Reshaping a nanobody against a Pseudomonas pilin assembly protein

The target is a pilin assembly protein from Pseudomonas, or possibly one domain of it: MNAKTLVASWIAEKQHYLHSLQTTPTSSAAARLRDLALPAEQQAQVLALLDCALSDQLYTLLLGLDGAASVGGLQHDFALYNEAGQALTGSGELEAEAYAQLHEAQA

The starting binder is a nanobody (VHH): EVQLVESGGGLVQPGGSLTLSCAASGFTVSSYRMAWYRQAPGKKRELVAGVTTRGKTNYMDSVKGRFTISRDNAKNSVYLQMNSLRAEDTAVYYCAAFNADYPLEPYWGQGTLVTVSS

Structure prediction before any mutation:
Amino acid sequence: MNAKTLVASWIAEKQHYLHSLQTTPTSSAAARLRDLALPAEQQAQVLALLDCALSDQLYTLLLGLDGAASVGGLQHDFALYNEAGQALTGSGELEAEAYAQLHEAQA
Amino acid sequence: EVQLVESGGGLVQPGGSLTLSCAASGFTVSSYRMAWYRQAPGKKRELVAGVTTRGKTNYMDSVKGRFTISRDNAKNSVYLQMNSLRAEDTAVYYCAAFNADYPLEPYWGQGTLVTVSS
Repeated sequence: MNAKTLVASWIAEKQHYLHSLQTTPTSSAAARLRDLALPAEQQAQVLALLDCALSDQLYTLLLGLDGAASVGGLQHDFALYNEAGQALTGSGELEAEAYAQLHEAQA
Repeated sequence: EVQLVESGGGLVQPGGSLTLSCAASGFTVSSYRMAWYRQAPGKKRELVAGVTTRGKTNYMDSVKGRFTISRDNAKNSVYLQMNSLRAEDTAVYYCAAFNADYPLEPYWGQGTLVTVSS
């Protein structure tokens, strides 16, 4: 487990969530989207907007873990480790991977 | 108007050194996270080094021990000292400024080219 695979797994979780909004009507967000009764094209546009907004939040939070952004108005030196005890924070690798996978990906 | 102007790029032999400078105007560098990014031909832009408003520095693994980022608040400038340069360091280097509260809207310079070849 390293910064690259951690960021990739958070992005995969976002994609799983976006898919669930269309296929699993158990969440409050899915219910609200369904209640809008949008034509298919407009529903796709809303899902694309959500994709962008969630990516922005993931980027901000990942930078926050590496001390590069404020989270809730606070900056901290977080310490996150994998199961092997290797640090995932403090080296700038999370910031670098967040930029490469979320910012430059043109999605 | 906010501007970041990089300088100091050029052609250098492997093992050589360069100092990149980034002069900022329209904001105070001490209030921002400052960073150097680079983009090699055919590759995505990547983080090289950064310094927080609190002075903490971070480096990508491949440049640790060879590159040093520093900030001069009196000159409103940021520097990248690059030592032991390698061919793979060849890239356009960009200065970037991030407001910690709005990290999605960084300011970028125009870039300065560094070419490492014999």

The site combines helices, which carry target residues D56, Y59, E95, Y99 and H103, with loops around A68, Q75 and G92. At the start, the binder's CDR3 loop lies along target A69 and S70 and reaches D56 and Y59. Its CDR1 meets target E95, its CDR2 touches G92, and its framework covers A96 and Y99. Numbering is sequential along each chain and follows no antibody scheme. All structures and binding effects here are computed, not measured.

Does the A100M+L104T variant bind less well than the starting design? No, it is predicted to bind about as well. In CDR3, M100 keeps the backbone hydrogen bond to target S70 and extends to A68. T104 stays against target D56 and Y59 and adds a backbone hydrogen bond to H103. The extra contacts bring no clear benefit, so the starting design stays.

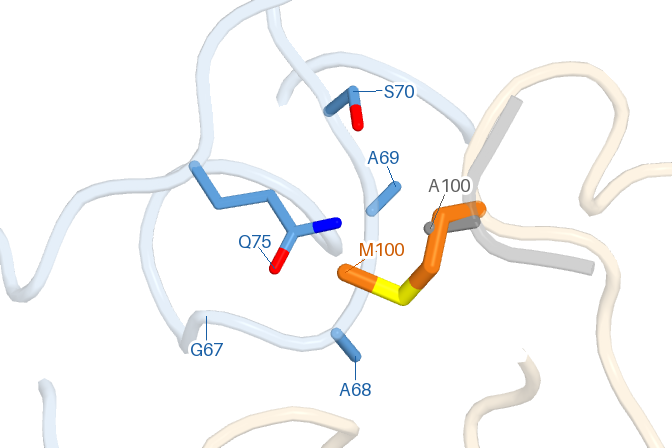
A100M beside target A68, A69, S70 and Q75, with the old side chain gray, the new one orange and target residues blue. Here and below, any dashes link polar atoms that lie close in one sampled model; the discussion ignores those that don't recur across predictions.

Should we expect D101N+L104K to boost binding? No, expect little change. Binder N101 hydrogen bonds to target S70 as the aspartate does, suggesting that the charge is dispensable. K104 remains beside the acidic target D56 but lets go of target Y59. Neither substitution is kept.

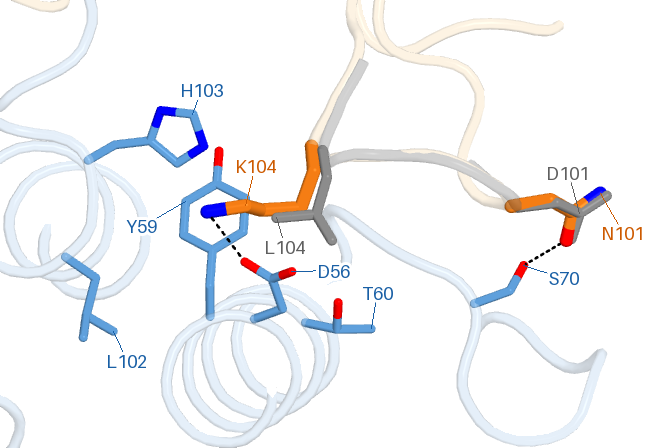
L104K and D101N with target D56, Y59, S70 and H103.

Does R33K+A100M do anything to binding at all? Not really, the prediction is neutral. Lysine at CDR1 position 33 preserves the salt bridge to target E95 but loses touch with A68, which the binder's M100 now reaches. The starting design remains in place.

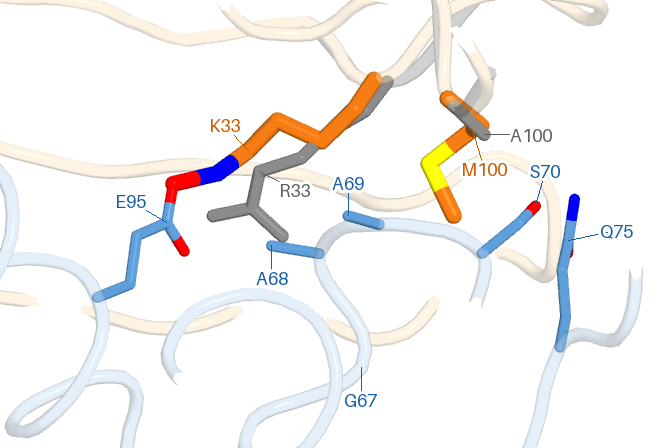
A100M and R33K with target A68, S70, Q75 and E95.

Does the R33H+P106I variant bind less well than the starting design? No, it is predicted to bind better. H33 trades the salt bridge with target E95 for a hydrogen bond and nestles against both E95 and A68. In CDR3, I106 reaches target H103, where proline has no lasting contact. A compact ring and an added hydrophobic contact could each help, and both substitutions carry forward.

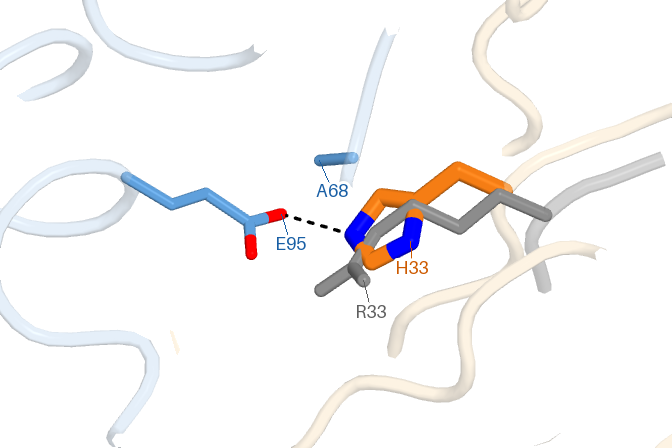
R33H with target A68 and E95.

Should we expect A35Y+R54P to boost binding? No, expect a steep decline. No reliable complex emerges, so there are no new contacts to read. Proline cannot make the salt bridge that R54 in CDR2 forms with target D77, and it may distort the loop. A35 in CDR1 makes no stable target contact, but tyrosine there could crowd the binder's own side chains. Both are dropped.

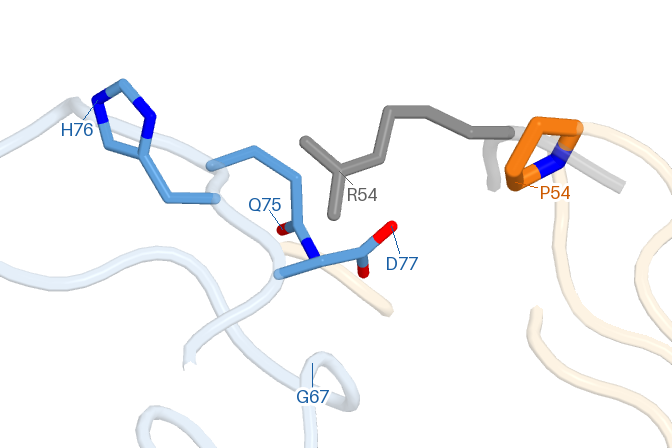
R54P with target G67, Q75, H76 and D77.

Does H33W+I106E do anything to binding? Yes, it greatly weakens predicted binding, and the variant cannot be placed on the target with any certainty. Tryptophan may be too large for the space by target A68 and E95, while glutamate puts a charge where isoleucine rests against target H103. Either could be responsible, and neither stays.

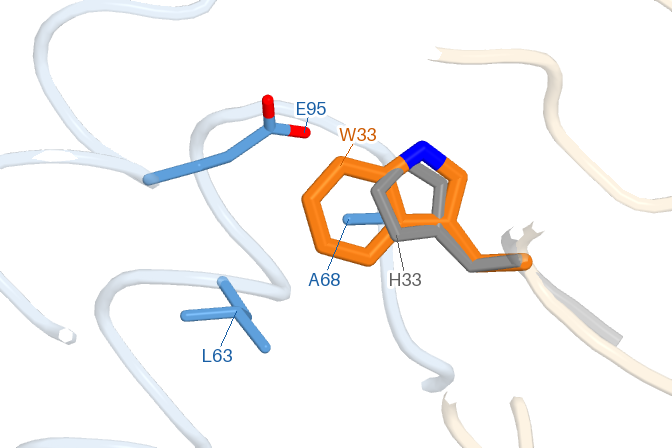
H33W with target L63, A68 and E95.

Does Y59W+I106H bind less well than the best design so far? Yes, its predicted binding is weaker. Binder position 59 only grazes target S91 with either ring. H106 loses the contact with target H103, and binder K56 loses a hydrogen bond to target G90. Position 106 looks the likelier cause, though the pair is tested and discarded together.

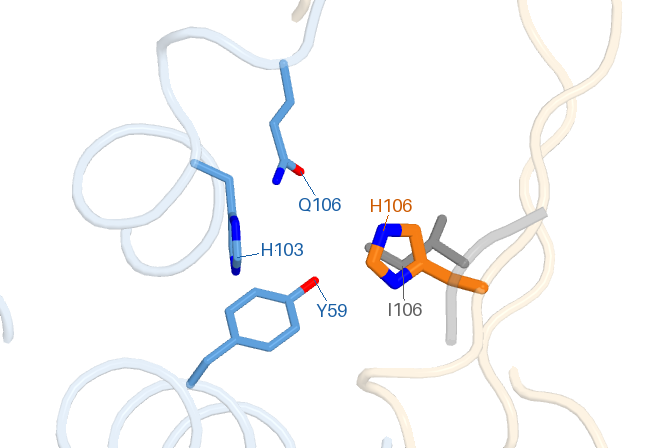
I106H with target Y59, H103 and Q106.

Should we expect T52N+K56R to boost binding? Yes, a boost is predicted. In CDR2, T52 hardly reaches target G67, whereas the amide of N52 hydrogen bonds to that residue's backbone and to D77. R56 gives up lysine's contacts with target G90 for a salt bridge to D77. Hydrogen bond donors and a positive charge plausibly suit this acidic loop residue, and both substitutions are adopted.

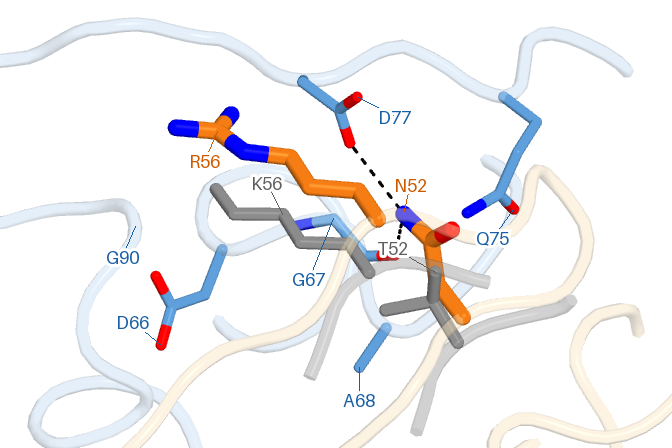
K56R and T52N with target G67, D77 and G90.

Does H33R+A100L affect binding at all? Yes, it is predicted to weaken it. R33 recovers the salt bridge with target E95 but lacks histidine's close fit against it, and binder L47 also loses contact with E95. L100 keeps the backbone bond to target S70 and touches A69. Fit around E95 may matter more than charge pairing, although leucine could share the blame. The pair is set aside.

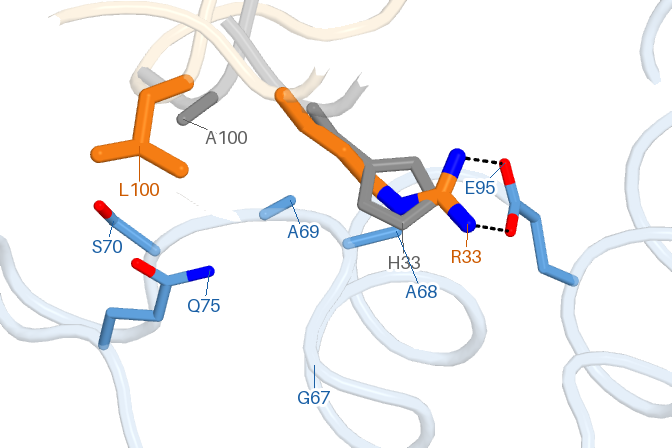
A100L and H33R with target A68, A69, S70 and E95.

Does the R54S+R56Q variant bind less well than the best design so far? No, it is modelled as binding about equally well. Both CDR2 salt bridges to target D77 disappear, as does the hydrogen bond from binder N52 to D77. The contacts do not explain why this costs so little, though salt bridges exposed to water are often worth less than they look. The arginines stay.

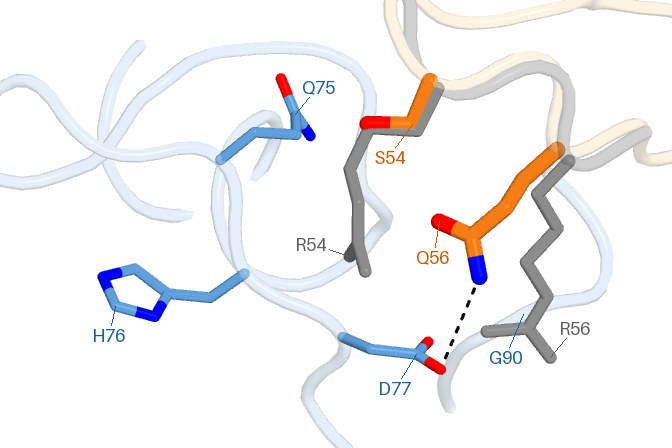
R56Q and R54S with target Q75, D77 and G90.

Should we expect R56W+I106W to improve binding? No, expect a large drop. W56 lies against target H76 and D77 without a salt bridge, and binder N52 and R54 lose their links to D77. W106 leaves target H103, stays on Y99 and hydrogen bonds to target Y59. Since the previous round sheds the D77 links harmlessly, bulk or the lost H103 contact seems a better explanation. Both are rejected.

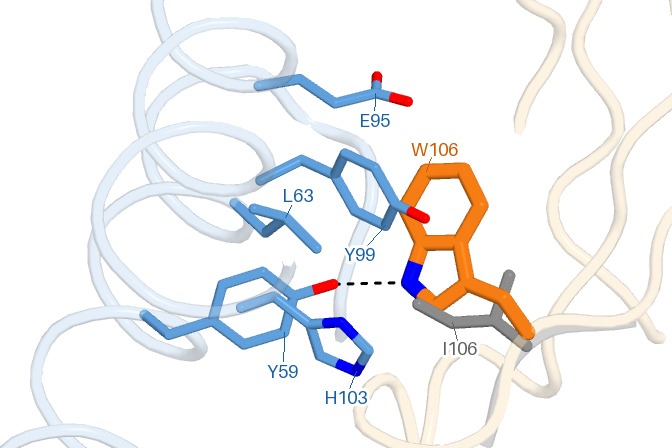
I106W with target Y59, L63, Y99 and H103.

Does N58S+F98H do anything to binding? Yes, it strengthens it in the prediction. In CDR3, F98 leans on target Y99, whereas H98 hydrogen bonds to the backbone of target A68, something a phenyl ring cannot do. The smaller S58 in CDR2 keeps target S91 and releases G92. The new hydrogen bond is a plausible source of the gain, and both substitutions carry forward.

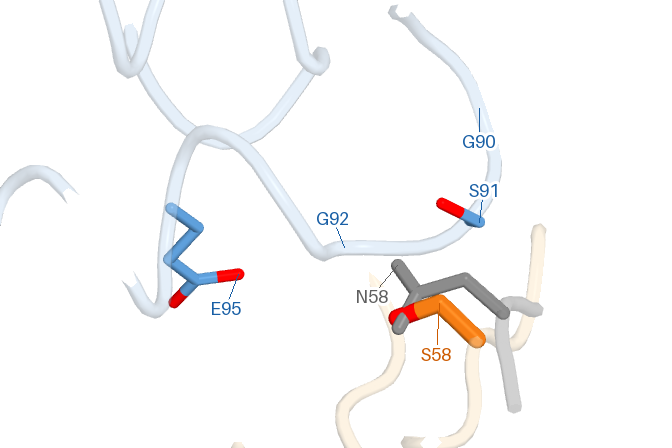
N58S with target G90, S91, G92 and E95.

Does H33R+L104I bind less well than the best design so far? Yes, it is predicted to bind far less well. R33 again forms its salt bridge with target E95, but binder H98 loses its hydrogen bond to target A68. I104 retains target D56 and Y59 and adds a backbone bond to H103. The long arginine may disturb H98, though a cost from the branched isoleucine cannot be excluded. Neither is kept.

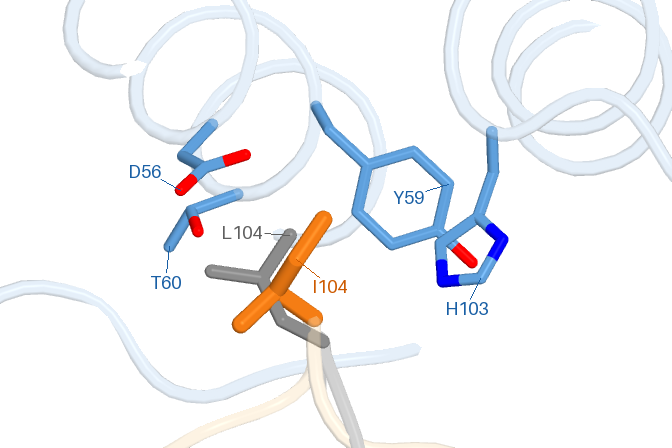
L104I with target D56, Y59, T60 and H103.

Should we expect T53S+T57S to boost binding? No, expect no real change. In CDR2, S53 still offers a hydroxyl and keeps the hydrogen bond to target Q75, while position 57 loses only a faint touch with target G90. The threonine methyl groups appear to matter little, and the design stays as it is.

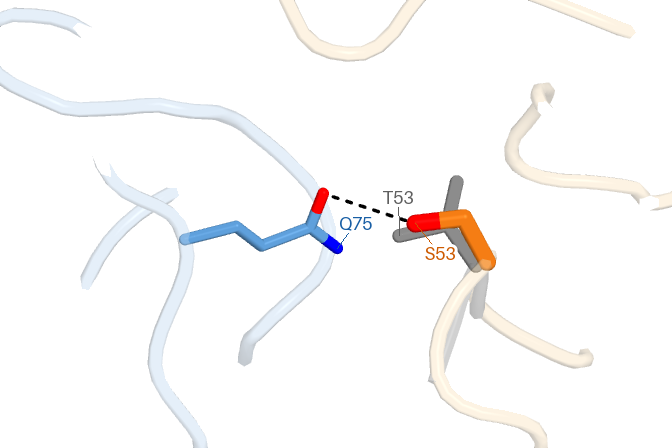
T53S with target Q75.

Does S58N+N99D change binding at all? Not really, it is computed to be neutral and is not adopted. N58 regains target G92, and binder position 99 has no persistent target contact either way. That asparagine can return at no evident cost points to F98H as the source of the earlier gain, although N99D clouds the comparison.

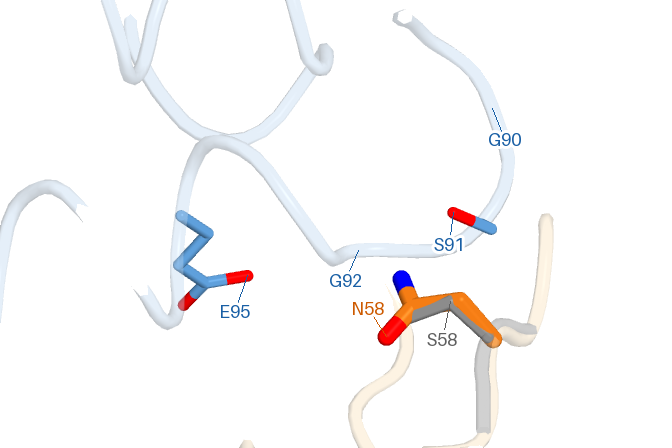
S58N with target G90, S91, G92 and E95.

Does R56T+Y59R bind less well than the best design so far? No, predicted binding is about the same. T56 replaces the salt bridge to target D77 with a hydrogen bond, another sign that this position needs no charge. Binder R59, like the tyrosine, only skims target S91. The pair is not taken up.

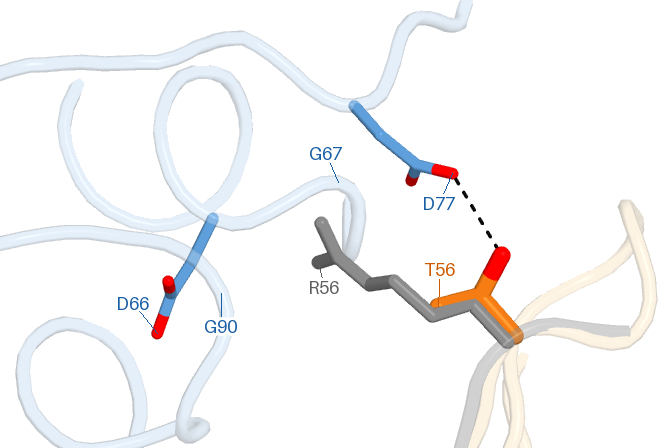
R56T with target D66, G67, D77 and G90.

Should we expect Y59L+A100G to boost binding? No, expect it to stay about level. Binder L59 remains at the fringe, by target S91. G100 gives up alanine's contacts with target A69 and Q75 yet holds the backbone hydrogen bond to S70, which requires no side chain. The design is left unchanged.

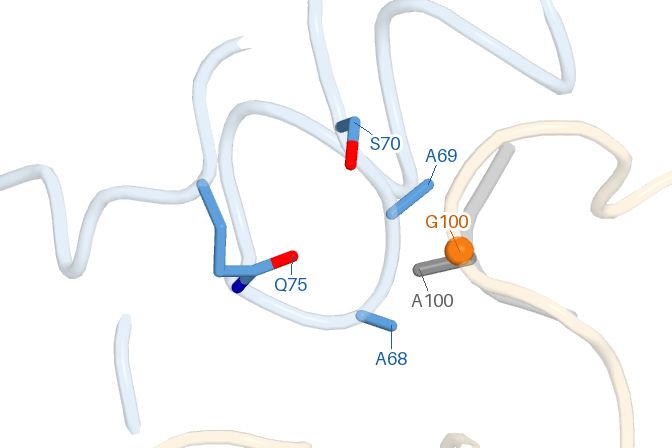
A100G with target A68, A69, S70 and Q75.

The best design overall carries R33H+T52N+K56R+N58S+F98H+P106I. It is predicted to bind far better than the start, and its interface is modelled with confidence.

Its sequence is: EVQLVESGGGLVQPGGSLTLSCAASGFTVSSYHMAWYRQAPGKKRELVAGVNTRGRTSYMDSVKGRFTISRDNAKNSVYLQMNSLRAEDTAVYYCAAHNADYPLEIYWGQGTLVTVSS

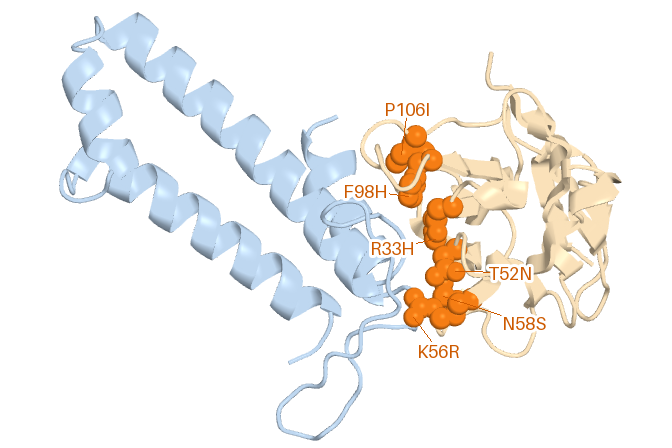
The final complex, with the target pale blue, the binder pale orange and side chains that differ from the start as orange spheres.

So what does this target want from a binder? Because the substitutions come in pairs, the lessons for single positions are inferences. Around target A68 and E95, the predictions favor compact rings that can hydrogen bond, namely histidines at binder positions 33 and 98. At position 106 they favor a medium-sized hydrophobic side chain, isoleucine, against target Y99 and H103. Binder Y37, L47 and W108 cover the same helix, though they are never varied.

In CDR2, the predictions favor polar side chains facing target G67, Q75 and D77: asparagine at 52, a hydroxyl at 53, and arginine at 56, where glutamine or threonine also serves. In CDR3, binder position 100 holds target S70 through its backbone with every side chain tried, and position 101 can do so with aspartate or asparagine. Binder positions 57, 59 and 99 seem to offer little.

The predictions argue against pairs that put tryptophan at binder position 33 or 56, restore arginine at 33, or replace I106 with glutamate, histidine or tryptophan, and against A35Y+R54P. On the whole, they favor close fit and hydrogen bonds to the target's loop backbone over extra bulk or more salt bridges.